Client: A methionine on one of the target's strands sits amid the surface this minibinder covers. The target is bacterial ribosome-binding factor A.

Target sequence: MSRRTLQIASTIERAVAEILARGLNDPRMKGMPTITSVDVKEDFSVATIAVTILPEESESVTLHALRAASGYIRRRAMKQVHLREMPRIEFVLDTGLKNQARVLELLNRAAQERAQRSGEDREGEDAQEDGHGENLA

Starting binder: DERRRRALDRFAFSVEQLAALYEYYMARAEEAAAAGDDDDDDDDYFTEDEITSMVGEHLLFRLARFLAALQ

Predicted starting complex, target first:
């Protein structure tokens, strides 16, 4: 990515985030979407906006509403940032963020296990069998 | 290094975004509560507790991405 496309992506992200925070007056917007990243093609043809949506049961309907409103959102963002060339907006679901959250959960559990072991000051080491509810086969 | 700086900037944007969404949804929840028992549907509004929980979960996702970017 060039510095120019990174700057434009940041500008688009801020504009679209503000538009989402003000609401879209669309009854299909049942969930709360947040933008995780914006990727702008080098030729400025498309800006791919990755979102996470909660609650999870509203994920599909909310994504559909965002995609249906993408033209409106593009026009609103273009007015806010005064760009002469505004890429098409495509909304996608950020599934990679949930994988990263799973990694964080594992790291947090490991840190908690170490803190408990240090606090007990045990001479022996059988934390796996002692089981923090971890049944690794 | 430059990777760490970008990760911090991304996390800061995430916090700004979540703060703005939090204020928007909380204002709507307070508006619904002030209207009292008007015939509003619960499906159209989140409670304050639901909003806090959702913002917290979004923030946790962003923290995970930030920590992964530091690796």
């Amino acid at each position: 990515m060039s510095r120019r496309t990174l700057q434009i992506a940041s500008t688009i992200e801020r504009a679209v985030a503000e538009i989402l925070a003000r609401g879209l007056n669309d009854p299909r917007m049942k969930g709360m979407p947040t933008i995780t990243s914006v990727d702008v093609k080098e030729d400025f043809s498309v800006a791919t906006i990755a979102v996470t949506i909660l609650p999870e049961e509203s994920e599909s309907v909310t994504l559909h509403a965002l995609r249906a409103a993408s033209g409106y959102i593009r026009r609103r963002a273009m007015k806010q940032v005064h760009l002469r060339e505004m890429p098409r907006i495509e909304f996608v679901l950020d599934t990679g963020l949930k994988n990263q959250a799973r990694v964080l959960e594992l790291l947090n559990r490991a840190a908690q296990e170490r803190a408990q072991r240090s606090g007990e000051d045990r001479e022996g080491e059988d934390a796996q069998e002692d089981g923090h509810g971890e049944n690794l086969a | 290094d430059e990777r760490r700086r970008r990760a911090l900037d991304r996390f800061a944007f995430s916090v700004e975004q979540l703060a703005a969404l939090y204020e928007y949804y909380m204002a709507r929840a307070e508006e619904a509560a002030a209207a009292g028992d008007d015939d509003d549907d619960d499906d159209d509004y989140f409670t304050e507790d639901e909003i806090t929980s959702m913002v917290g979960e979004h923030l946790l996702f962003r923290l995970a991405r930030f920590l992964a970017a530091l690796q």

How is the binder placed?

Consultant: Two helices, joined by an acidic loop, lie across that methionine, Met32, and the surrounding strands and helices. Every structure and binding effect here is a computational prediction, with no experimental measurement behind it. Each trial makes swaps in the binder and is compared with the template, meaning the best design so far.

Client: What happens with Leu18 to Ile?

Consultant: The calculation strongly disfavors it. Leu18, on the first helix, only grazes the target's Thr34, yet the variant has no reliable placement. So light a contact doesn't explain the result. Isoleucine branches close to the backbone and may suit the helix less well.

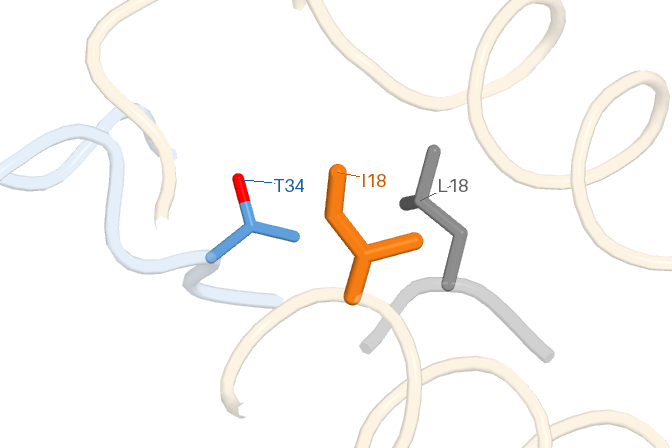
Leu18 to Ile overlaid on the template's pose near the target's Thr34, with the old side chain gray, the new one orange and target residues blue. In every panel, a dashed line is a polar contact in that particular model; a bond that most other predictions lack is treated as absent in the text.

Client: And Glu16 to Val, Val55 to Met and Arg65 to Thr together?

Consultant: That set is disfavored, and its pose is uncertain. In the template, Glu16 forms a salt bridge with the target's Arg14, and Val55 rests on Met32. Arg65 pairs with the target's Asp94, lies against Leu97 and makes a backbone hydrogen bond to Gln100. Losing the charge pairs could be costly, but the swaps can't be judged separately.

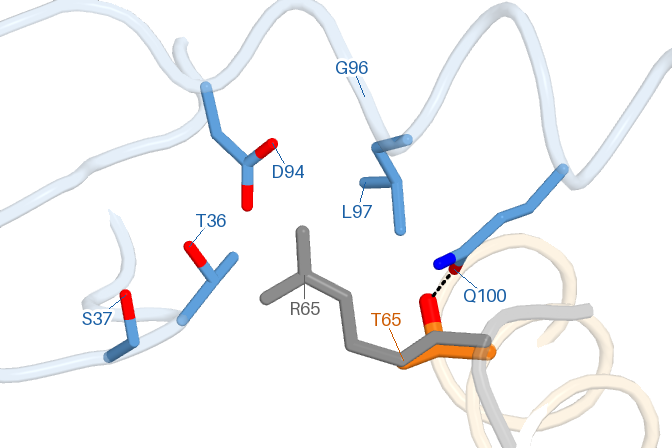
Arg65 to Thr, with the target's Asp94, Leu97 and Gln100.

Client: What about Tyr24 to Arg, Asp44 to Thr and Phe61 to Glu?

Consultant: The calculation favors this combination, which becomes the template. Arg24 keeps the tyrosine's contacts with the target's Arg22 and Gly23 but leaves Ala21. In the loop, Thr44 gives up a salt bridge to the target's Lys30. On the second helix, Phe61 lay against the target's Leu54, Leu97 and Ala101, whereas Glu61 meets Gly96 and Leu97. Elsewhere, the binder's Arg62 gains a hydrogen bond to Thr52, and its Arg65 slips off Leu97. These mixed changes don't single out a helpful swap.

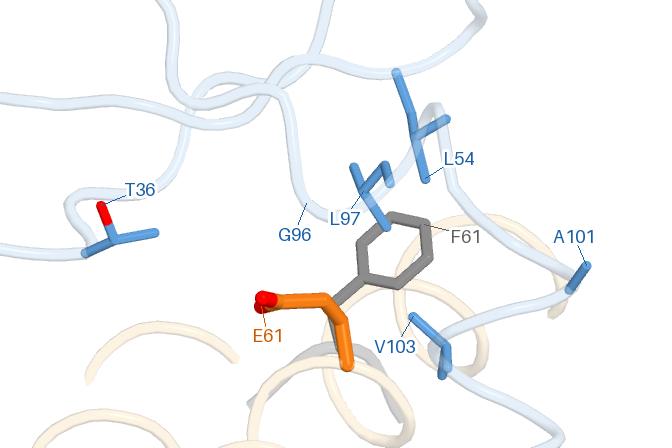
Phe61 to Glu, with the target's Leu54, Gly96, Leu97 and Ala101.

Client: How do Leu18 to His, Arg24 to Trp and Tyr25 to Met fare?

Consultant: They are heavily disfavored, leaving no dependable pose. Tyr25 had hydrogen-bonded to the backbone of the target's Gly31 and leaned on Met32, and methionine lacks both its hydroxyl and its ring. Arg24's contacts with the target's Arg22 and Gly23 and Leu18's brush with Thr34 are also at stake, so the cause stays open.

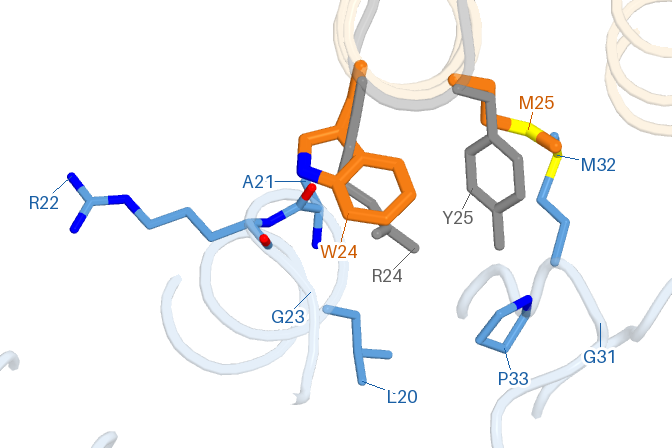
Arg24 to Trp and Tyr25 to Met overlaid on the template's pose, by the target's Arg22, Gly23, Gly31 and Met32.

Client: What does Met54 to Ile do?

Consultant: It is favored and is carried forward. Both side chains, on the second helix, touch the target's Met32, Leu54 and Pro55. Since the partners are unchanged, the contacts alone don't account for the gain. A compact, less flexible side chain may fit this hydrophobic patch more snugly.

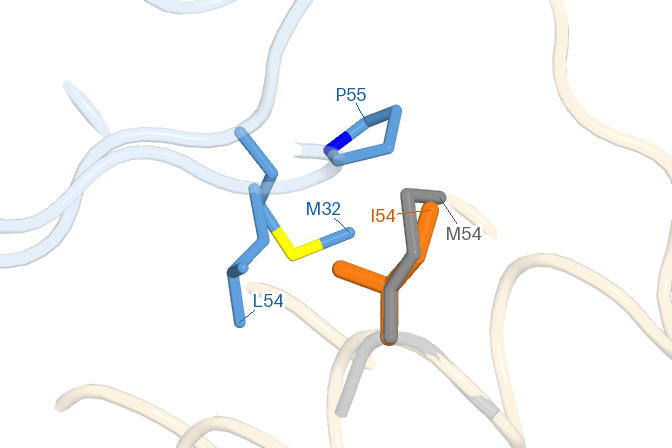
Met54 to Ile, against the target's Met32, Leu54 and Pro55.

Client: And Leu21 to Trp?

Consultant: This one is strongly disfavored by the calculation. Leu21 reaches from the first helix to sit against the target's Ala21 and Met32, while the tryptophan variant has no convincing placement. The double ring is probably too bulky for the space.

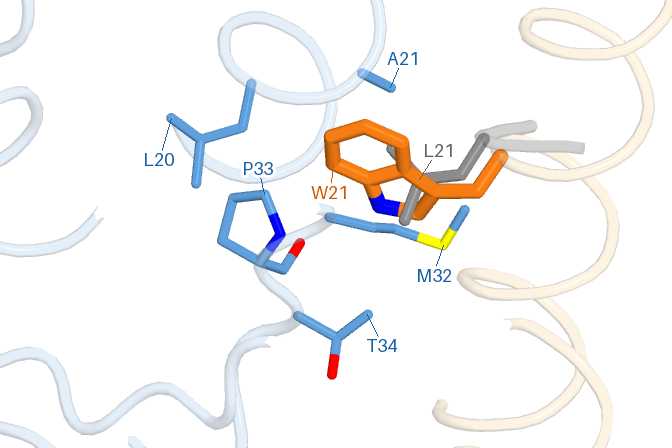
Leu21 to Trp, near the target's Ala21 and Met32.

Client: How about Phe46 to Ser with Glu57 to Asp?

Consultant: The pair is sharply disfavored, and the pose becomes unreliable. Phe46, in the loop, covers the target's Gly31 and Pro55, which a small polar serine could hardly do. Glu57 only skims the target's Leu54 and Gln100. Either swap could be responsible.

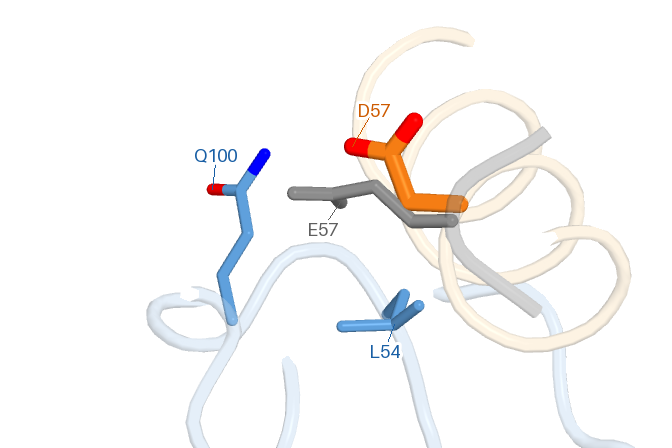
Glu57 to Asp overlaid on the template's pose, by the target's Leu54 and Gln100.

Client: What comes of Asp43 to Gly, His58 to Gly and Arg62 to His?

Consultant: The calculation disfavors them by a wide margin and yields no trustworthy pose. Asp43 hardly reaches the target's Lys30, but the others are central. His58 hydrogen-bonds to the target's Met32 backbone and Thr34, and nestles against Thr52, Ile53 and Leu54. Arg62 bonds to the target's Thr34 and Ile35 backbone and rests on Thr36. Shortening both plausibly dismantles the grip on these strands.

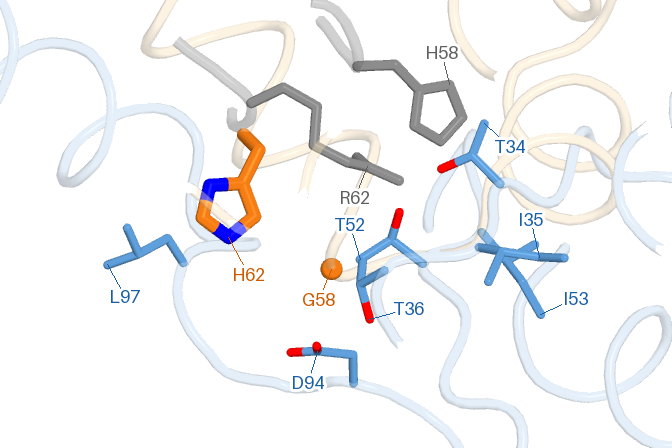
His58 to Gly and Arg62 to His overlaid on the template's pose, with the target's Thr34, Ile35, Thr36, Thr52 and Ile53.

Client: What about Ser14 to Ala?

Consultant: Alanine is favored and joins the template. Neither residue makes lasting contact with the target, so the interface offers no direct explanation. Alanine is a better helix former than serine and may steady the first helix.

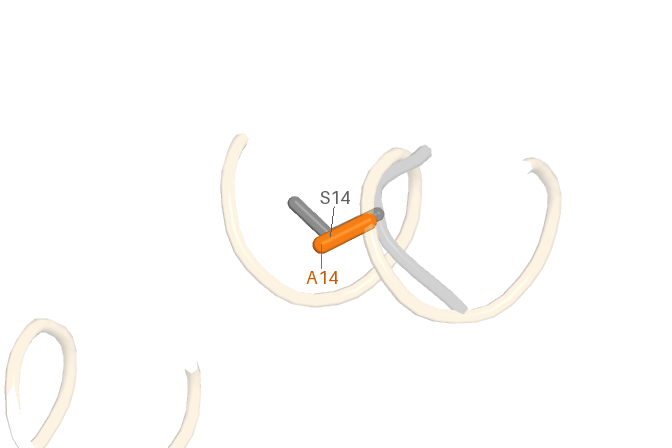
Ser14 to Ala, with no target residue close enough to be drawn.

Client: And Arg24 to Gln, Tyr25 to Arg and His58 to Gly?

Consultant: They are strongly disfavored, with the binder's position left in doubt. Arg24 touches the target's Ala21 and Arg22, so glutamine would remove a positive charge lying near another. Any such relief comes alongside losing Tyr25's ring against Met32 and His58's hold on the strands, and their separate effects are unknown.

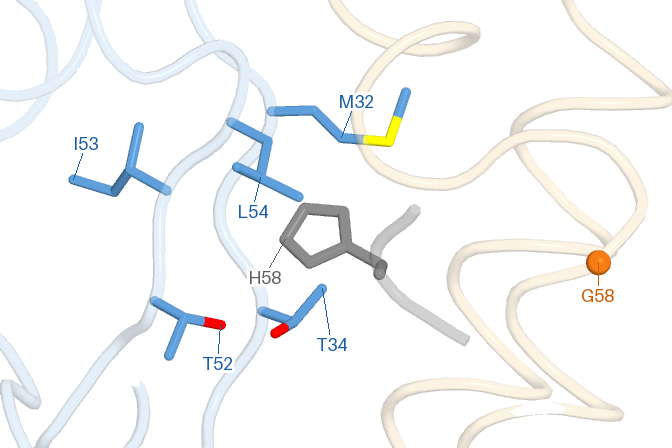
His58 to Gly overlaid on the template's pose, among the target's Met32, Thr34, Thr52, Ile53 and Leu54.

Client: How does Leu21 to Trp fare on the present template?

Consultant: The calculation again disfavors it heavily. This time there is a pose to read: tryptophan touches the target's Met32 but loses leucine's contact with Ala21. The binder's Tyr25 also comes off Met32, and its Phe46 off Gly31. The large ring seems to disturb its neighbors' packing.

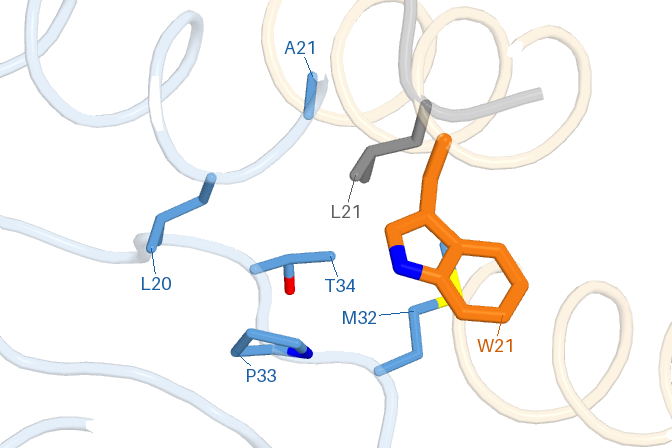
Leu21 to Trp, with the target's Ala21, Met32 and Pro33.

Client: What of Phe13 to Val, Tyr25 to Met and His58 to Ile?

Consultant: Together they are strongly disfavored, and no clear pose emerges. Phe13 spreads over the target's Glu13, Arg14 and Ala17, where valine would cover less. Tyr25's ring is taken from beside Met32. Isoleucine at 58 offers bulk, but its side chain cannot make histidine's hydrogen bond to the Met32 backbone. Any of these could contribute.

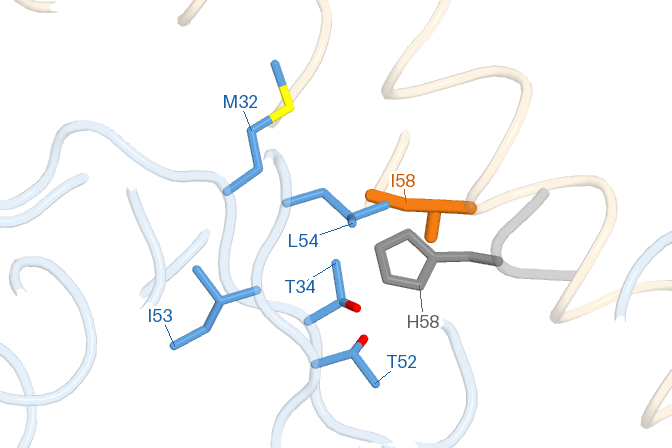
His58 to Ile, beside the target's Met32, Thr34, Thr52, Ile53 and Leu54.

Client: And Leu21 to Asn with Ile54 to Lys?

Consultant: The calculation comes out heavily against this pair and cannot place it reliably. Leu21 had met the target's Ala21 and Met32, and Ile54 the target's Met32, Leu54 and Pro55. An amide and a charged amine are likely poor partners for that hydrophobic surface, though their shares of the loss are unclear.

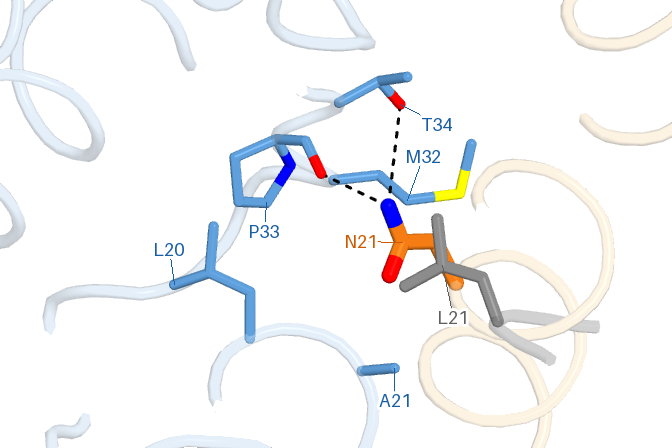
Leu21 to Asn, near the target's Ala21, Met32 and Thr34.

Client: What happens with Tyr45 to Phe and Ala68 to Leu?

Consultant: These swaps are favored, and both enter the template. Loop position 45 has no persistent target contact either way. Near the end of the second helix, Ala68 only brushed the target's Gln100 and Val103, while leucine settles against Gln100. The binder's Phe46 loses contact with Pro55. Leucine's longer reach may help, but it isn't tested alone.

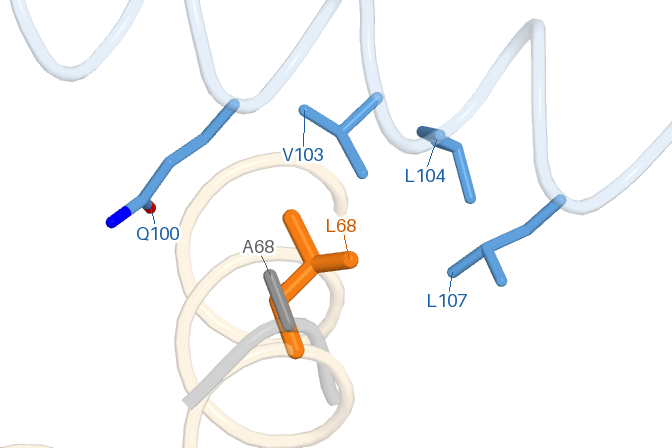
Ala68 to Leu, with the target's Gln100, Val103, Leu104 and Leu107.

Client: How about Arg10 to Tyr?

Consultant: It is strongly disfavored, and confidence in the pose is lost. Arg10, on the first helix, forms a salt bridge with the target's Glu13 and a hydrogen bond to the Thr36 backbone. Tyrosine has no positive charge and a rigid shape, so it probably cannot link the target's helix and strand in that way.

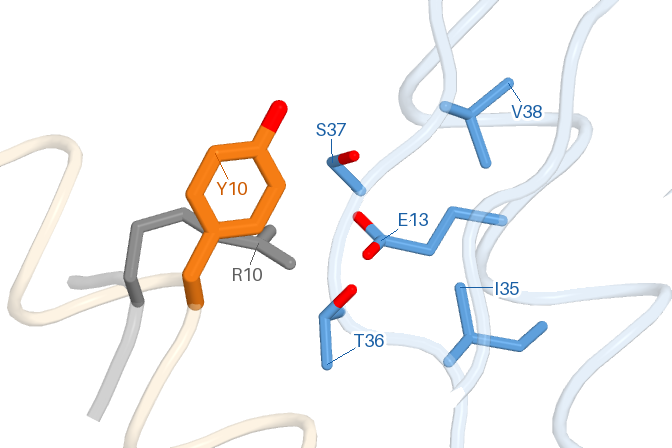
Arg10 to Tyr overlaid on the template's pose, by the target's Glu13 and Thr36.

Client: And Leu21 to Trp together with Asp40 to Glu?

Consultant: The calculation disfavors that by a large margin. Loop position 40 makes no steady target contact with either acid. Tryptophan keeps Met32 and trades the target's Ala21 for Pro33. The binder's Phe13, Phe46 and His58 gain contacts with Ala17, Pro55 and Met32 respectively, yet Tyr25 again leaves Met32 and Phe46 leaves Gly31. The recurring losses point toward the tryptophan.

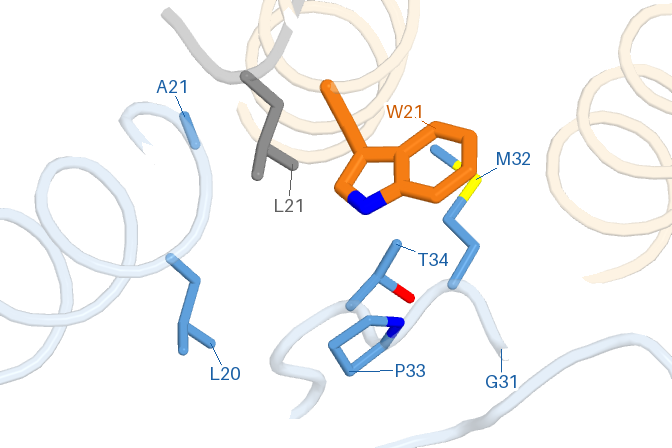
Leu21 to Trp, with the target's Ala21, Gly31, Met32 and Pro33.

Client: What does Glu57 to Asp do alone?

Consultant: Even alone it is strongly disfavored, with no secure pose. In this template Glu57 lies against the target's Leu54. Aspartate keeps the charge but is a carbon shorter and a poorer helix former, so reach or helix stability may be the issue. It could also account for the earlier result with Phe46 to Ser.

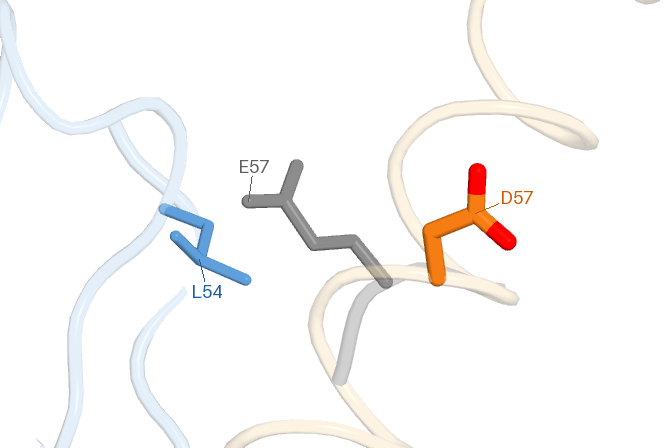
Glu57 to Asp overlaid on the template's pose, next to the target's Leu54.

Client: What about Leu21 to Trp, Asp43 to Gly and Glu57 to Gln?

Consultant: This combination is heavily disfavored. Tryptophan keeps the target's Ala21 and Met32 and adds Pro33, but the binder's Tyr25 and Val55 both leave Met32, and Phe46 leaves Gly31. Gly43 loses a faint contact with the target's Pro27, and Gln57 only grazes the target's Leu54. Crowding at 21 fits again, although the other swaps may add to the cost.

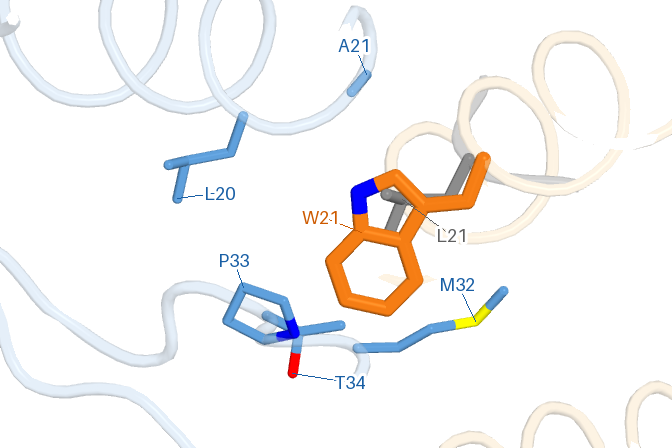
Leu21 to Trp, beside the target's Ala21, Met32 and Pro33.

Client: And His58 to Gly by itself?

Consultant: The calculation strongly disfavors it and finds no settled pose. Glycine has no side chain to bond to the target's Met32 backbone or fill the space by Thr34, Thr52, Ile53 and Leu54, and it may loosen the helix too. This swap could be enough to explain the earlier combinations containing it.

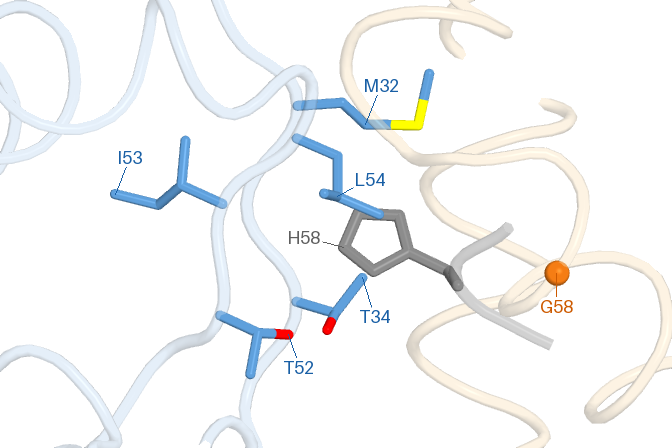
His58 to Gly overlaid on the template's pose, with the target's Met32, Thr34, Thr52, Ile53 and Leu54.

Client: Which design is best overall?

Consultant: The current template, which carries Ser14 to Ala, Tyr24 to Arg, Asp44 to Thr, Tyr45 to Phe, Met54 to Ile, Phe61 to Glu and Ala68 to Leu. The calculation greatly favors it over the start and is confident of its interface.

Final binder: DERRRRALDRFAFAVEQLAALYERYMARAEEAAAAGDDDDDDDTFFTEDEITSIVGEHLLERLARFLLALQ

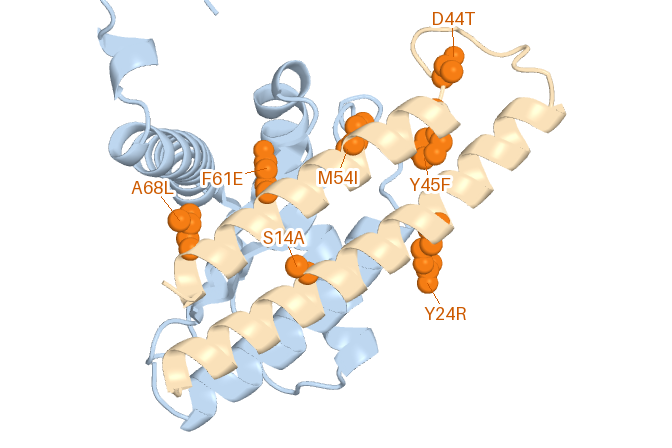
The whole final complex, with the target pale blue, the binder pale orange and side chains that differ from the start as orange spheres.

Client: So what does this target want from a binder?

Consultant: The predictions favor a close hydrophobic fit around the target's Met32, supplied by the binder's Leu21, Tyr25, Ile54 and Val55. Along the strands, they favor side chains that pack and hydrogen-bond, as His58, Gln17 and Arg62 do, though only His58 is probed alone. Arginines at 10 and 65 pair with the target's Glu13 and Asp94, and in the final model Arg24 reaches its Glu18. At the edges, the binder's Phe13 covers the target's Arg14, Glu57 its Leu54, and Leu68 its Gln100. Alanine is preferred to serine at 14, away from the contact.

The predictions argue against tryptophan at 21, glycine at 58, tyrosine at 10, and even the modest changes to isoleucine at 18 or aspartate at 57. Polar replacements at 21 and 54 are also disfavored, at least together.